# Mutating a nanobody against an ABM domain protein

The target is an ABM domain-containing protein from Verrucomicrobiota, and the sequence here may be just one domain of it. The site is a mostly helical face that mixes hydrophobic and charged side chains, together with a neighbouring strand and loop.

Target sequence: MVNVIVILEIDPARVDEFLEVITFNAAESVKEPGCTRFEVNRQFEQPNLFALSEQYLDQAAMEAHYQTPHFAQWKEKSATGFVLKRWAVKGPVLD

Starting nanobody (VHH): EVQLVESGGGLVQPGGSLTLSCAASGFISSLDFLAWYRQAPGKKRELVAGIGSKYHTITMDSVKGRFTISRDNAKNSVYLQMNSLRAEDTAVYYCATFRTSWTSSVHRIEITLWGQGTLVTVSS

Predicted complex (target, then binder):
Amino acid sequence: MVNVIVILEIDPARVDEFLEVITFNAAESVKEPGCTRFEVNRQFEQPNLFALSEQYLDQAAMEAHYQTPHFAQWKEKSATGFVLKRWAVKGPVLD
Amino acid sequence: EVQLVESGGGLVQPGGSLTLSCAASGFISSLDFLAWYRQAPGKKRELVAGIGSKYHTITMDSVKGRFTISRDNAKNSVYLQMNSLRAEDTAVYYCATFRTSWTSSVHRIEITLWGQGTLVTVSS
């Protein structure tokens, strides 16, 4: 199992756009045979701070996700500037 | 119960245009997301374009710049304007709707309803 955790600070004026765009990416991602989780969390005290919580069967499944059309769409939309800060951890689930 | 009915498909030449419409019976304004999917012969059904309740859109790279999704909640309809059509756009086009809940830690995105599909054929 490989986990991906992404922390996103979103432009406060564009949060609705972010949410609608990430929802389509999440909807298509959970249809991938190798994606077992794709969840979006919103920070309680900072409502423009979010986490993406993703899980894949293995590294090959994670890399297949990055080759999908819906990931390409997410990447293009995020490049329009609604993501102010991004941090990611990607790796195997440790025992 | 909400039902989705697609229309506007047909035979068109390469470079031509079509407008697909999807009429919903019921309250489309209560639906968060509307999308167009397509399925070419021998292929998996794939997302083409989507629109949320706040009117933000996504459009897949394969049709970007050529297809535009829109919704009219007053008419309970969603539309797909298809321009510069190519042979590779030949498929059955499906309207779909789904809802997501932010009170759940699981992203249970269920395609709640599908239309019957409308055939688009692009050939000379």

All structures and binding effects described here are computed, not measured. Numbering runs sequentially along each chain and follows no antibody scheme.

In the starting model, binder F33, I58 and F98 surround target F24, while CDR2 forms backbone hydrogen bonds with target E20. The framework joins in too: binder Y37 hydrogen-bonds to target E28 and K31, and binder K64 makes a salt bridge with target E76. Each round mutates the running best and is compared with it.

## Round 1: V106->W

V106->W, in CDR3, underperforms the start by a wide margin in silico. The valine only grazes target E39, and the mutant cannot be placed reliably on the target. A light contact need not mean spare room, and the indole may be too large here.

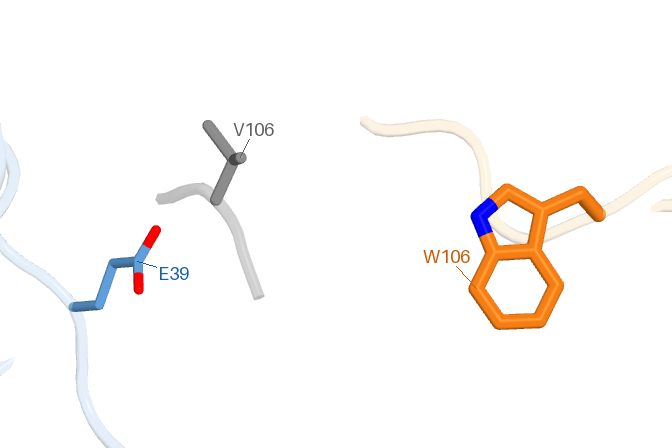
V106->W overlaid on the earlier pose near target E39, with the old side chain gray, the new one orange and the target's residues blue. These views use one predicted model apiece and draw its polar contacts as dashes; the text counts only contacts that most of the models share.

## Round 2: H56->T and H107->F

Together, H56->T and H107->F are expected to hurt. In CDR2, H56 lies against target D16, E17 and E20, while H107 in CDR3 skims the target strand. Threonine may be too short to cover that acidic patch, but the pair gives no dependable pose, and either mutation could be responsible.

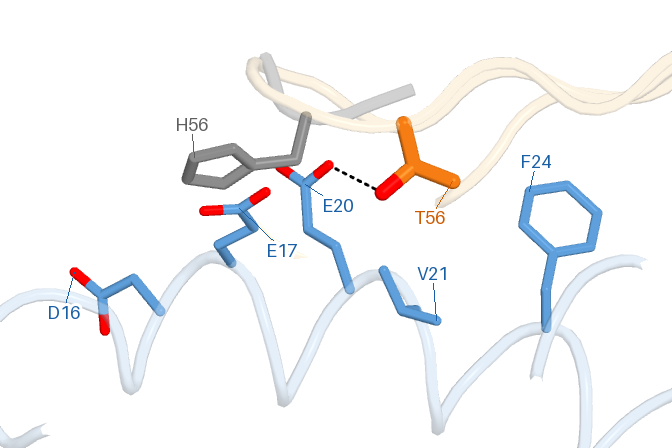
H56->T with target D16, E17, E20, V21 and F24.

## Round 3: I58->Y and F98->R

The predicted effect of I58->Y with F98->R is strongly negative. Binder I58 (CDR2) contacts target V21, F24 and Q73, and binder F98 (CDR3) meets target F24 and A27. The mutant's placement is uncertain, but a bulky ring and a charge could each disrupt this largely hydrophobic cluster.

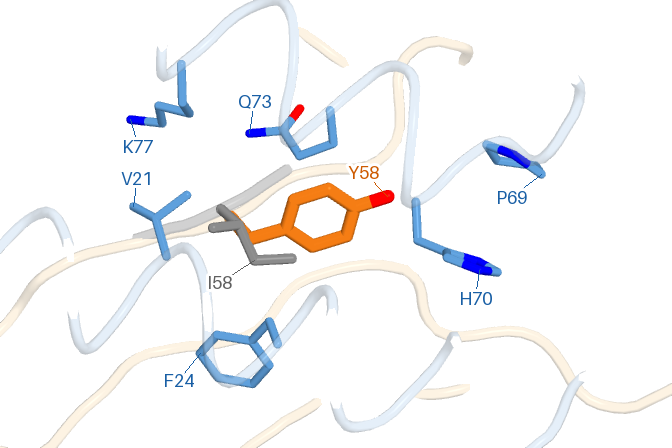
I58->Y overlaid on the earlier pose, among target residues including V21, F24 and Q73.

## Round 4: G52->L and H56->I

G52->L and H56->I, both in CDR2, are expected to hurt badly. G52 sits just within reach of target E20 and F24, so leucine may not fit, and isoleucine would bring a nonpolar group to the acidic patch that H56 covers. No trustworthy pose emerges to test either idea.

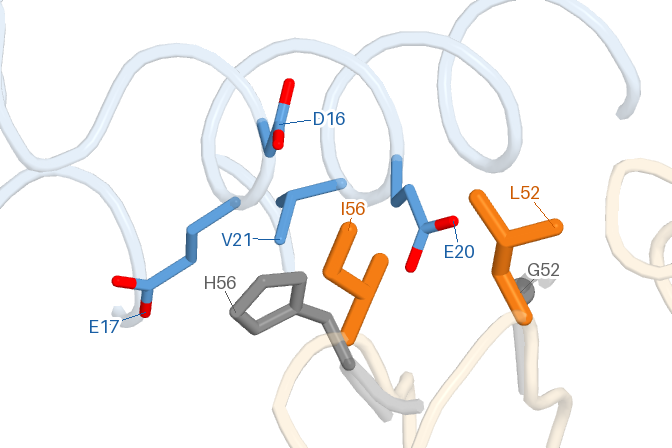
G52->L and H56->I overlaid on the earlier pose beside target D16, E17, E20 and V21.

## Round 5: S53->P

S53->P greatly outperforms the start in silico and becomes the running best. The CDR2 serine makes a backbone hydrogen bond with target E20, whereas proline, which has no backbone NH, rests against that residue instead. Binder F98 also gains contact with target T23. Proline's restricted backbone plausibly holds the loop in a shape that suits the helix.

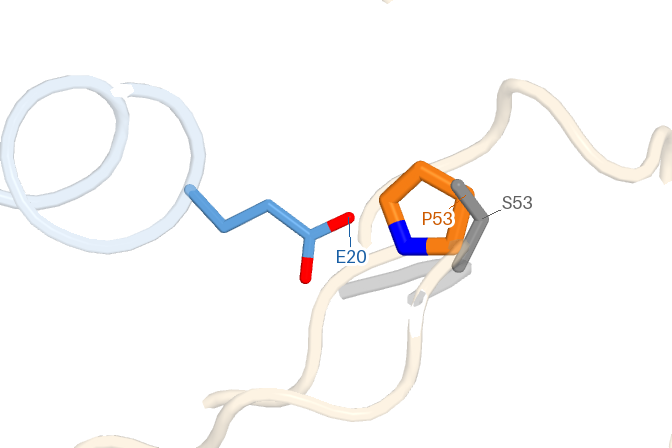
S53->P beside target E20.

## Round 6: G50->V and T59->Q

Combining G50->V with T59->Q has a large negative predicted effect. These CDR2 positions make only glancing contacts, G50 with target F24 and T59 with target Q73. The mutant has no reliable pose, so crowding near F24 by the branched valine is only a possible explanation.

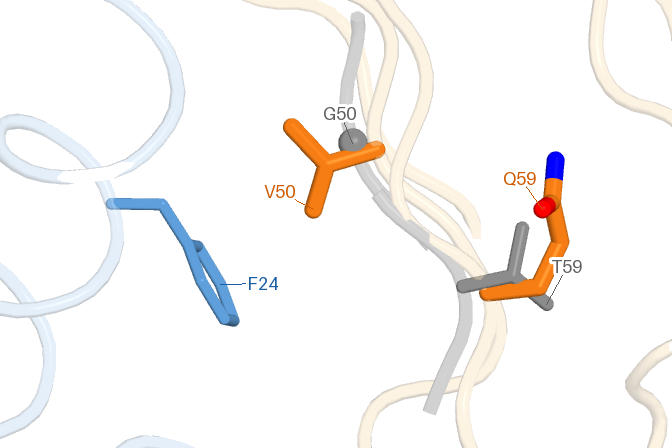
G50->V and T59->Q with target F24.

## Round 7: F33->P and T103->G

F33->P with T103->G underperforms severely in silico. F33, in CDR1, spreads across target E20, T23 and F24, while T103 in CDR3 has no lasting target contact. Losing the aromatic ring is the likelier cause, though glycine could also loosen CDR3, and the mutant complex is too uncertain to say.

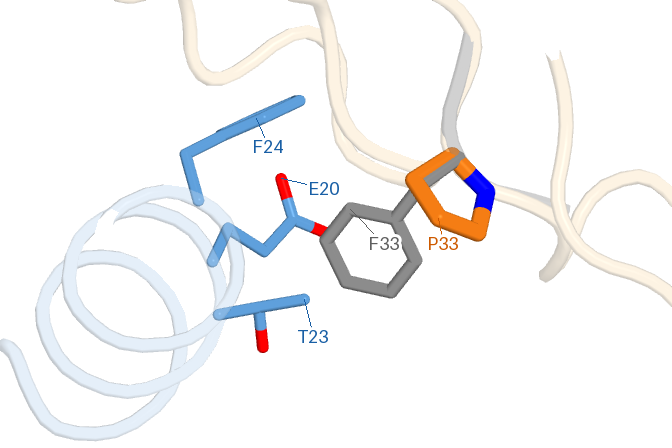
F33->P overlaid on the earlier pose against target E20, T23 and F24.

## Round 8: I58->L

On its own, I58->L is expected to hurt a great deal. Leucine still meets target F24 and Q73 but loses V21, and binder F98 comes away from target T23. Leucine and isoleucine are isomers, so the position of the branch appears to matter here, beyond size and hydrophobicity.

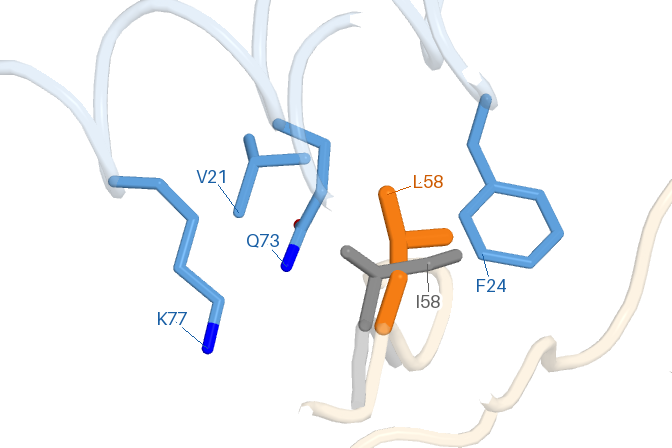
I58->L with target V21, F24, Q73 and K77.

## Round 9: G52->H and I58->L

For G52->H plus I58->L, the predicted effect is strongly negative. There is no convincing pose to inspect. Histidine may crowd target E20 and F24, but the leucine is already costly alone, so this says little about binder position 52 by itself.

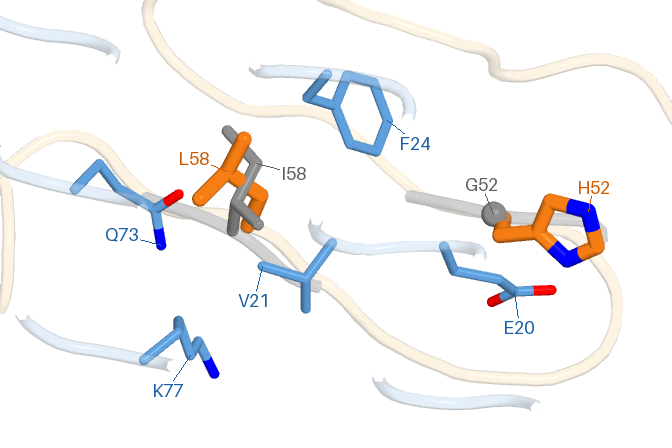
G52->H and I58->L overlaid on the earlier pose near target E20, V21, F24 and Q73.

## Round 10: P53->I

P53->I heavily underperforms the running best in silico. Proline leans on target E20, whereas the isoleucine variant cannot be positioned with confidence. A hydrophobic side chain is apparently not enough, which fits the idea that proline contributes through its compact ring and constrained backbone.

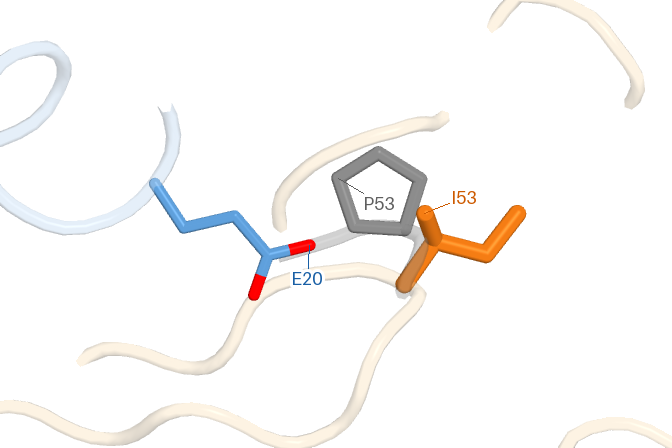
P53->I beside target E20.

## Round 11: L34->W and T112->W

L34->W and T112->W together are expected to help, and both join P53 in the running best. Binder position 34, in CDR1, only brushes target F24 before and after, and position 112, in CDR3, has no consistent target contact in either model. The contacts do not explain the gain or show which mutation supplies it.

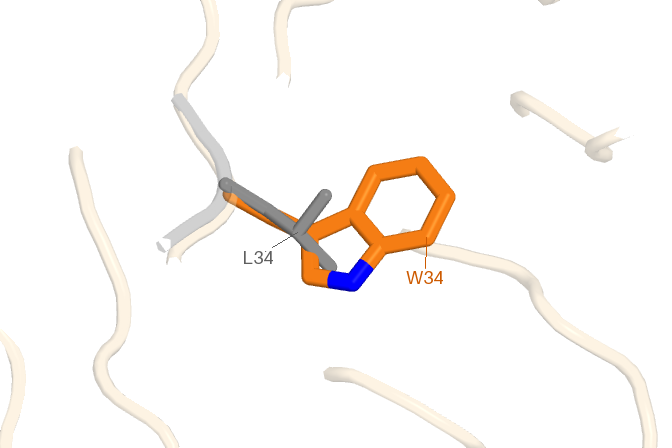
L34->W, with no target residue close enough to draw.

## Round 12: I58->L and H107->V

Pairing I58->L with H107->V gives a large negative predicted effect. Leucine again loses target V21. Valine keeps the main-chain hydrogen bond that H107 now makes with target V40, but not the accompanying packing. Elsewhere, binder M60 loses target H70, while binder T59 gains a backbone hydrogen bond with target Q73 and binder S104 reaches target F44. The additions seemingly fail to offset the lost packing.

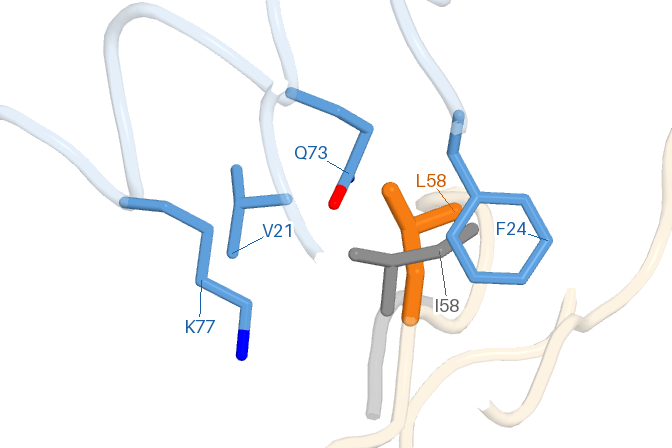
I58->L among target V21, F24, Q73 and K77.

## Round 13: W102->Q and H107->L

W102->Q with H107->L, both in CDR3, performs about level with the running best in silico and is not kept. W102 lies against target L19 and R42, whereas glutamine only grazes R42. L107 retains the packing and main-chain bond with target V40 and adds contact with target T23. A loss and a gain may cancel, or neither may matter much.

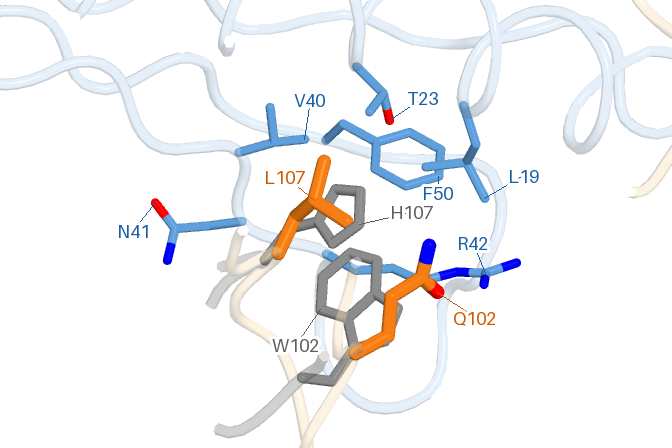
W102->Q and H107->L with target residues including L19, T23, V40 and R42.

## Round 14: I58->L

Made alone on the design carrying W34 and W112, I58->L underperforms in silico. Contact with target V21 disappears once more, although binder T59 and D61 gain hydrogen bonds with target Q73 and binder H107 reaches target T23. Every leucine variant with a reliable pose lacks the V21 contact, making that loss the most consistent explanation.

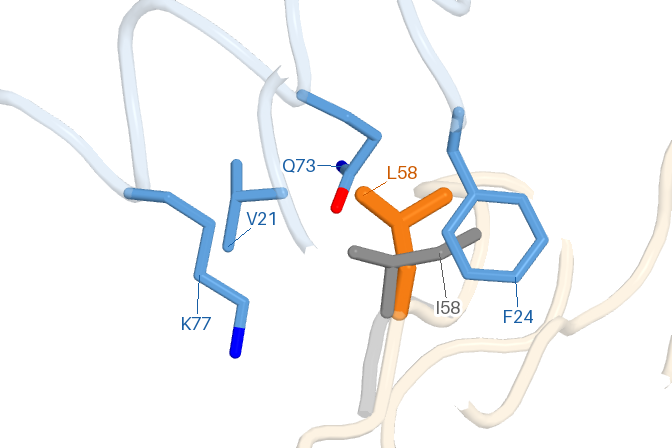
I58->L alongside target V21, F24, Q73 and K77.

## Round 15: Y55->G and I111->Y

The predicted effect of Y55->G with I111->Y is positive, and both are carried forward. In CDR2, position 55 goes from a backbone hydrogen bond with target E20 to a faint touch. In CDR3, position 111 loses its marginal contact with target K31. These contacts do not account for the improvement. Glycine might ease the CDR2 turn, but neither mutation is tested alone.

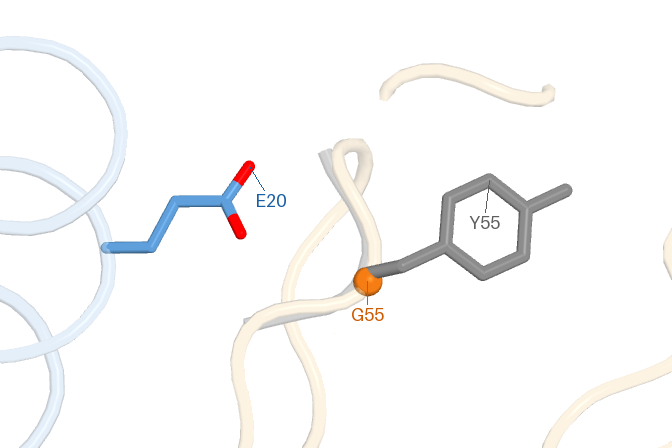
Y55->G near target E20.

## Round 16: G50->A and F98->P

G50->A together with F98->P is expected to hurt severely. Binder F98 covers target T23 and F24, and binder G50 lies at the edge of F24. The mutant yields no credible pose. Proline removes the aromatic surface and may distort the base of CDR3, while even alanine's methyl could be too much at position 50.

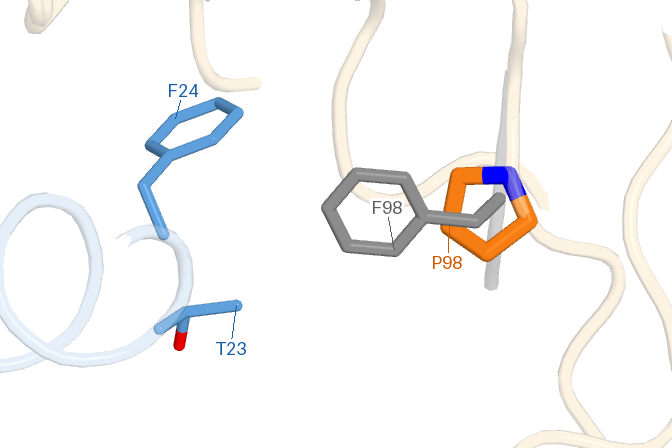
F98->P overlaid on the earlier pose beside target T23 and F24.

## Round 17: S105->T

S105->T has an essentially neutral predicted effect, so serine stays. Either residue at this CDR3 position sits against target R42 and bonds to it backbone to backbone, and threonine also reaches target F44. The main-chain pairing probably matters more than the extra methyl.

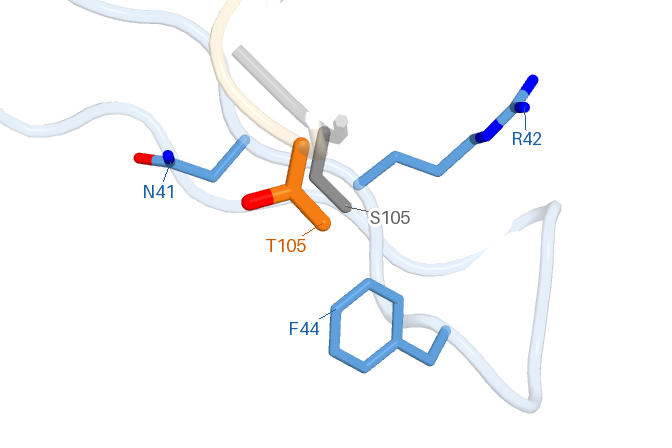
S105->T with target N41, R42 and F44.

## Round 18: T59->I and S104->R

T59->I and S104->R are expected to make little difference together, and neither is kept. Binder position 59 only skims target Q73 either way. Position 104 goes from no stable contact to brushing target R42 and F44. Both side chains seem peripheral, which would explain the tolerance.

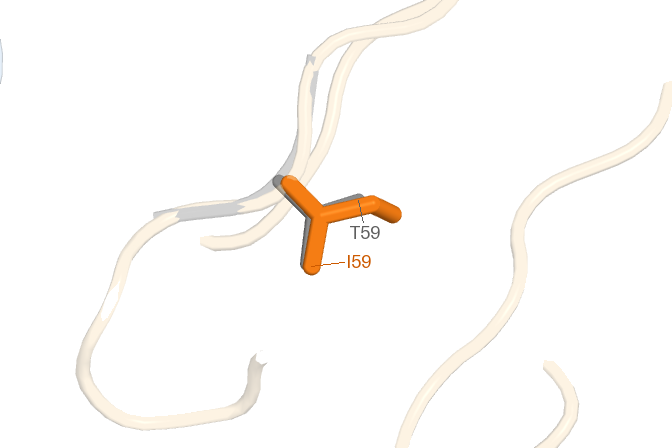
T59->I, with no target residue near enough to be shown.

## Round 19: K54->R

K54->R roughly matches the running best in silico, and lysine remains. Arginine preserves this CDR2 position's packing against target D16 and E20 and its backbone hydrogen bond with E20, while adding a salt bridge to D16. Surface ion pairs compete with water, which may be why this one brings no clear benefit.

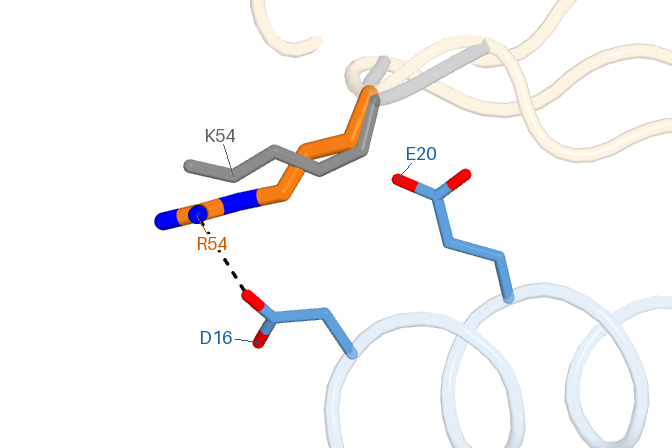
K54->R beside target D16 and E20.

## The best design overall

The best design carries L34->W, S53->P, Y55->G, I111->Y and T112->W. It far outperforms the start in silico, and its interface is predicted with confidence.

Final sequence: EVQLVESGGGLVQPGGSLTLSCAASGFISSLDFWAWYRQAPGKKRELVAGIGPKGHTITMDSVKGRFTISRDNAKNSVYLQMNSLRAEDTAVYYCATFRTSWTSSVHRIEYWLWGQGTLVTVSS

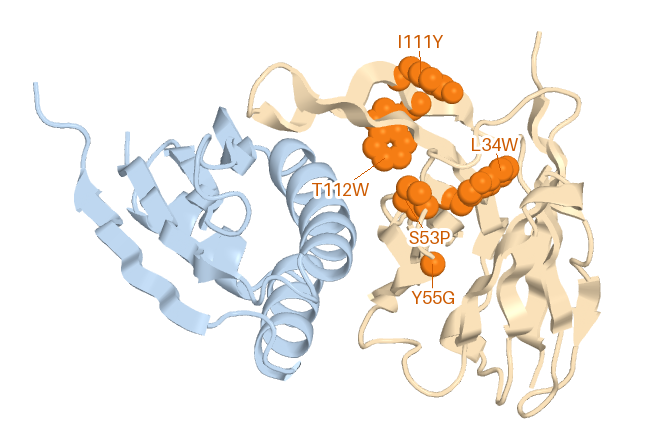
The whole final complex, with the target pale blue, the binder pale orange and side chains that differ from the start as orange spheres.

## What this target wants from a binder

The predictions favor a closely fitted hydrophobic cluster around target F24, with phenylalanines at binder positions 33 and 98 and isoleucine at 58 to reach target V21. The evidence is cleanest at 58, since the phenylalanines change only alongside other mutations.

Against the acidic stretch around target E20, they favor proline at binder position 53, with H56 retained and either lysine or arginine at 54. Along the target strand, binder positions 105 and 107 pair through their backbones with target R42 and V40, and tolerate some side-chain variation. Binder W34 with W112, and G55 with Y111, are favored as pairs for unclear reasons, although W112 does contact target A27 in the final model. Framework Y37, L47, M60 and K64 also contribute contacts, but their preferences are untested.

The changes to avoid, by these predictions, are leucine at binder position 58, isoleucine at 53 and tryptophan at 106. Paired mutations also argue against giving up the aromatic rings at 33 and 98, or adding side chains at G50 and G52.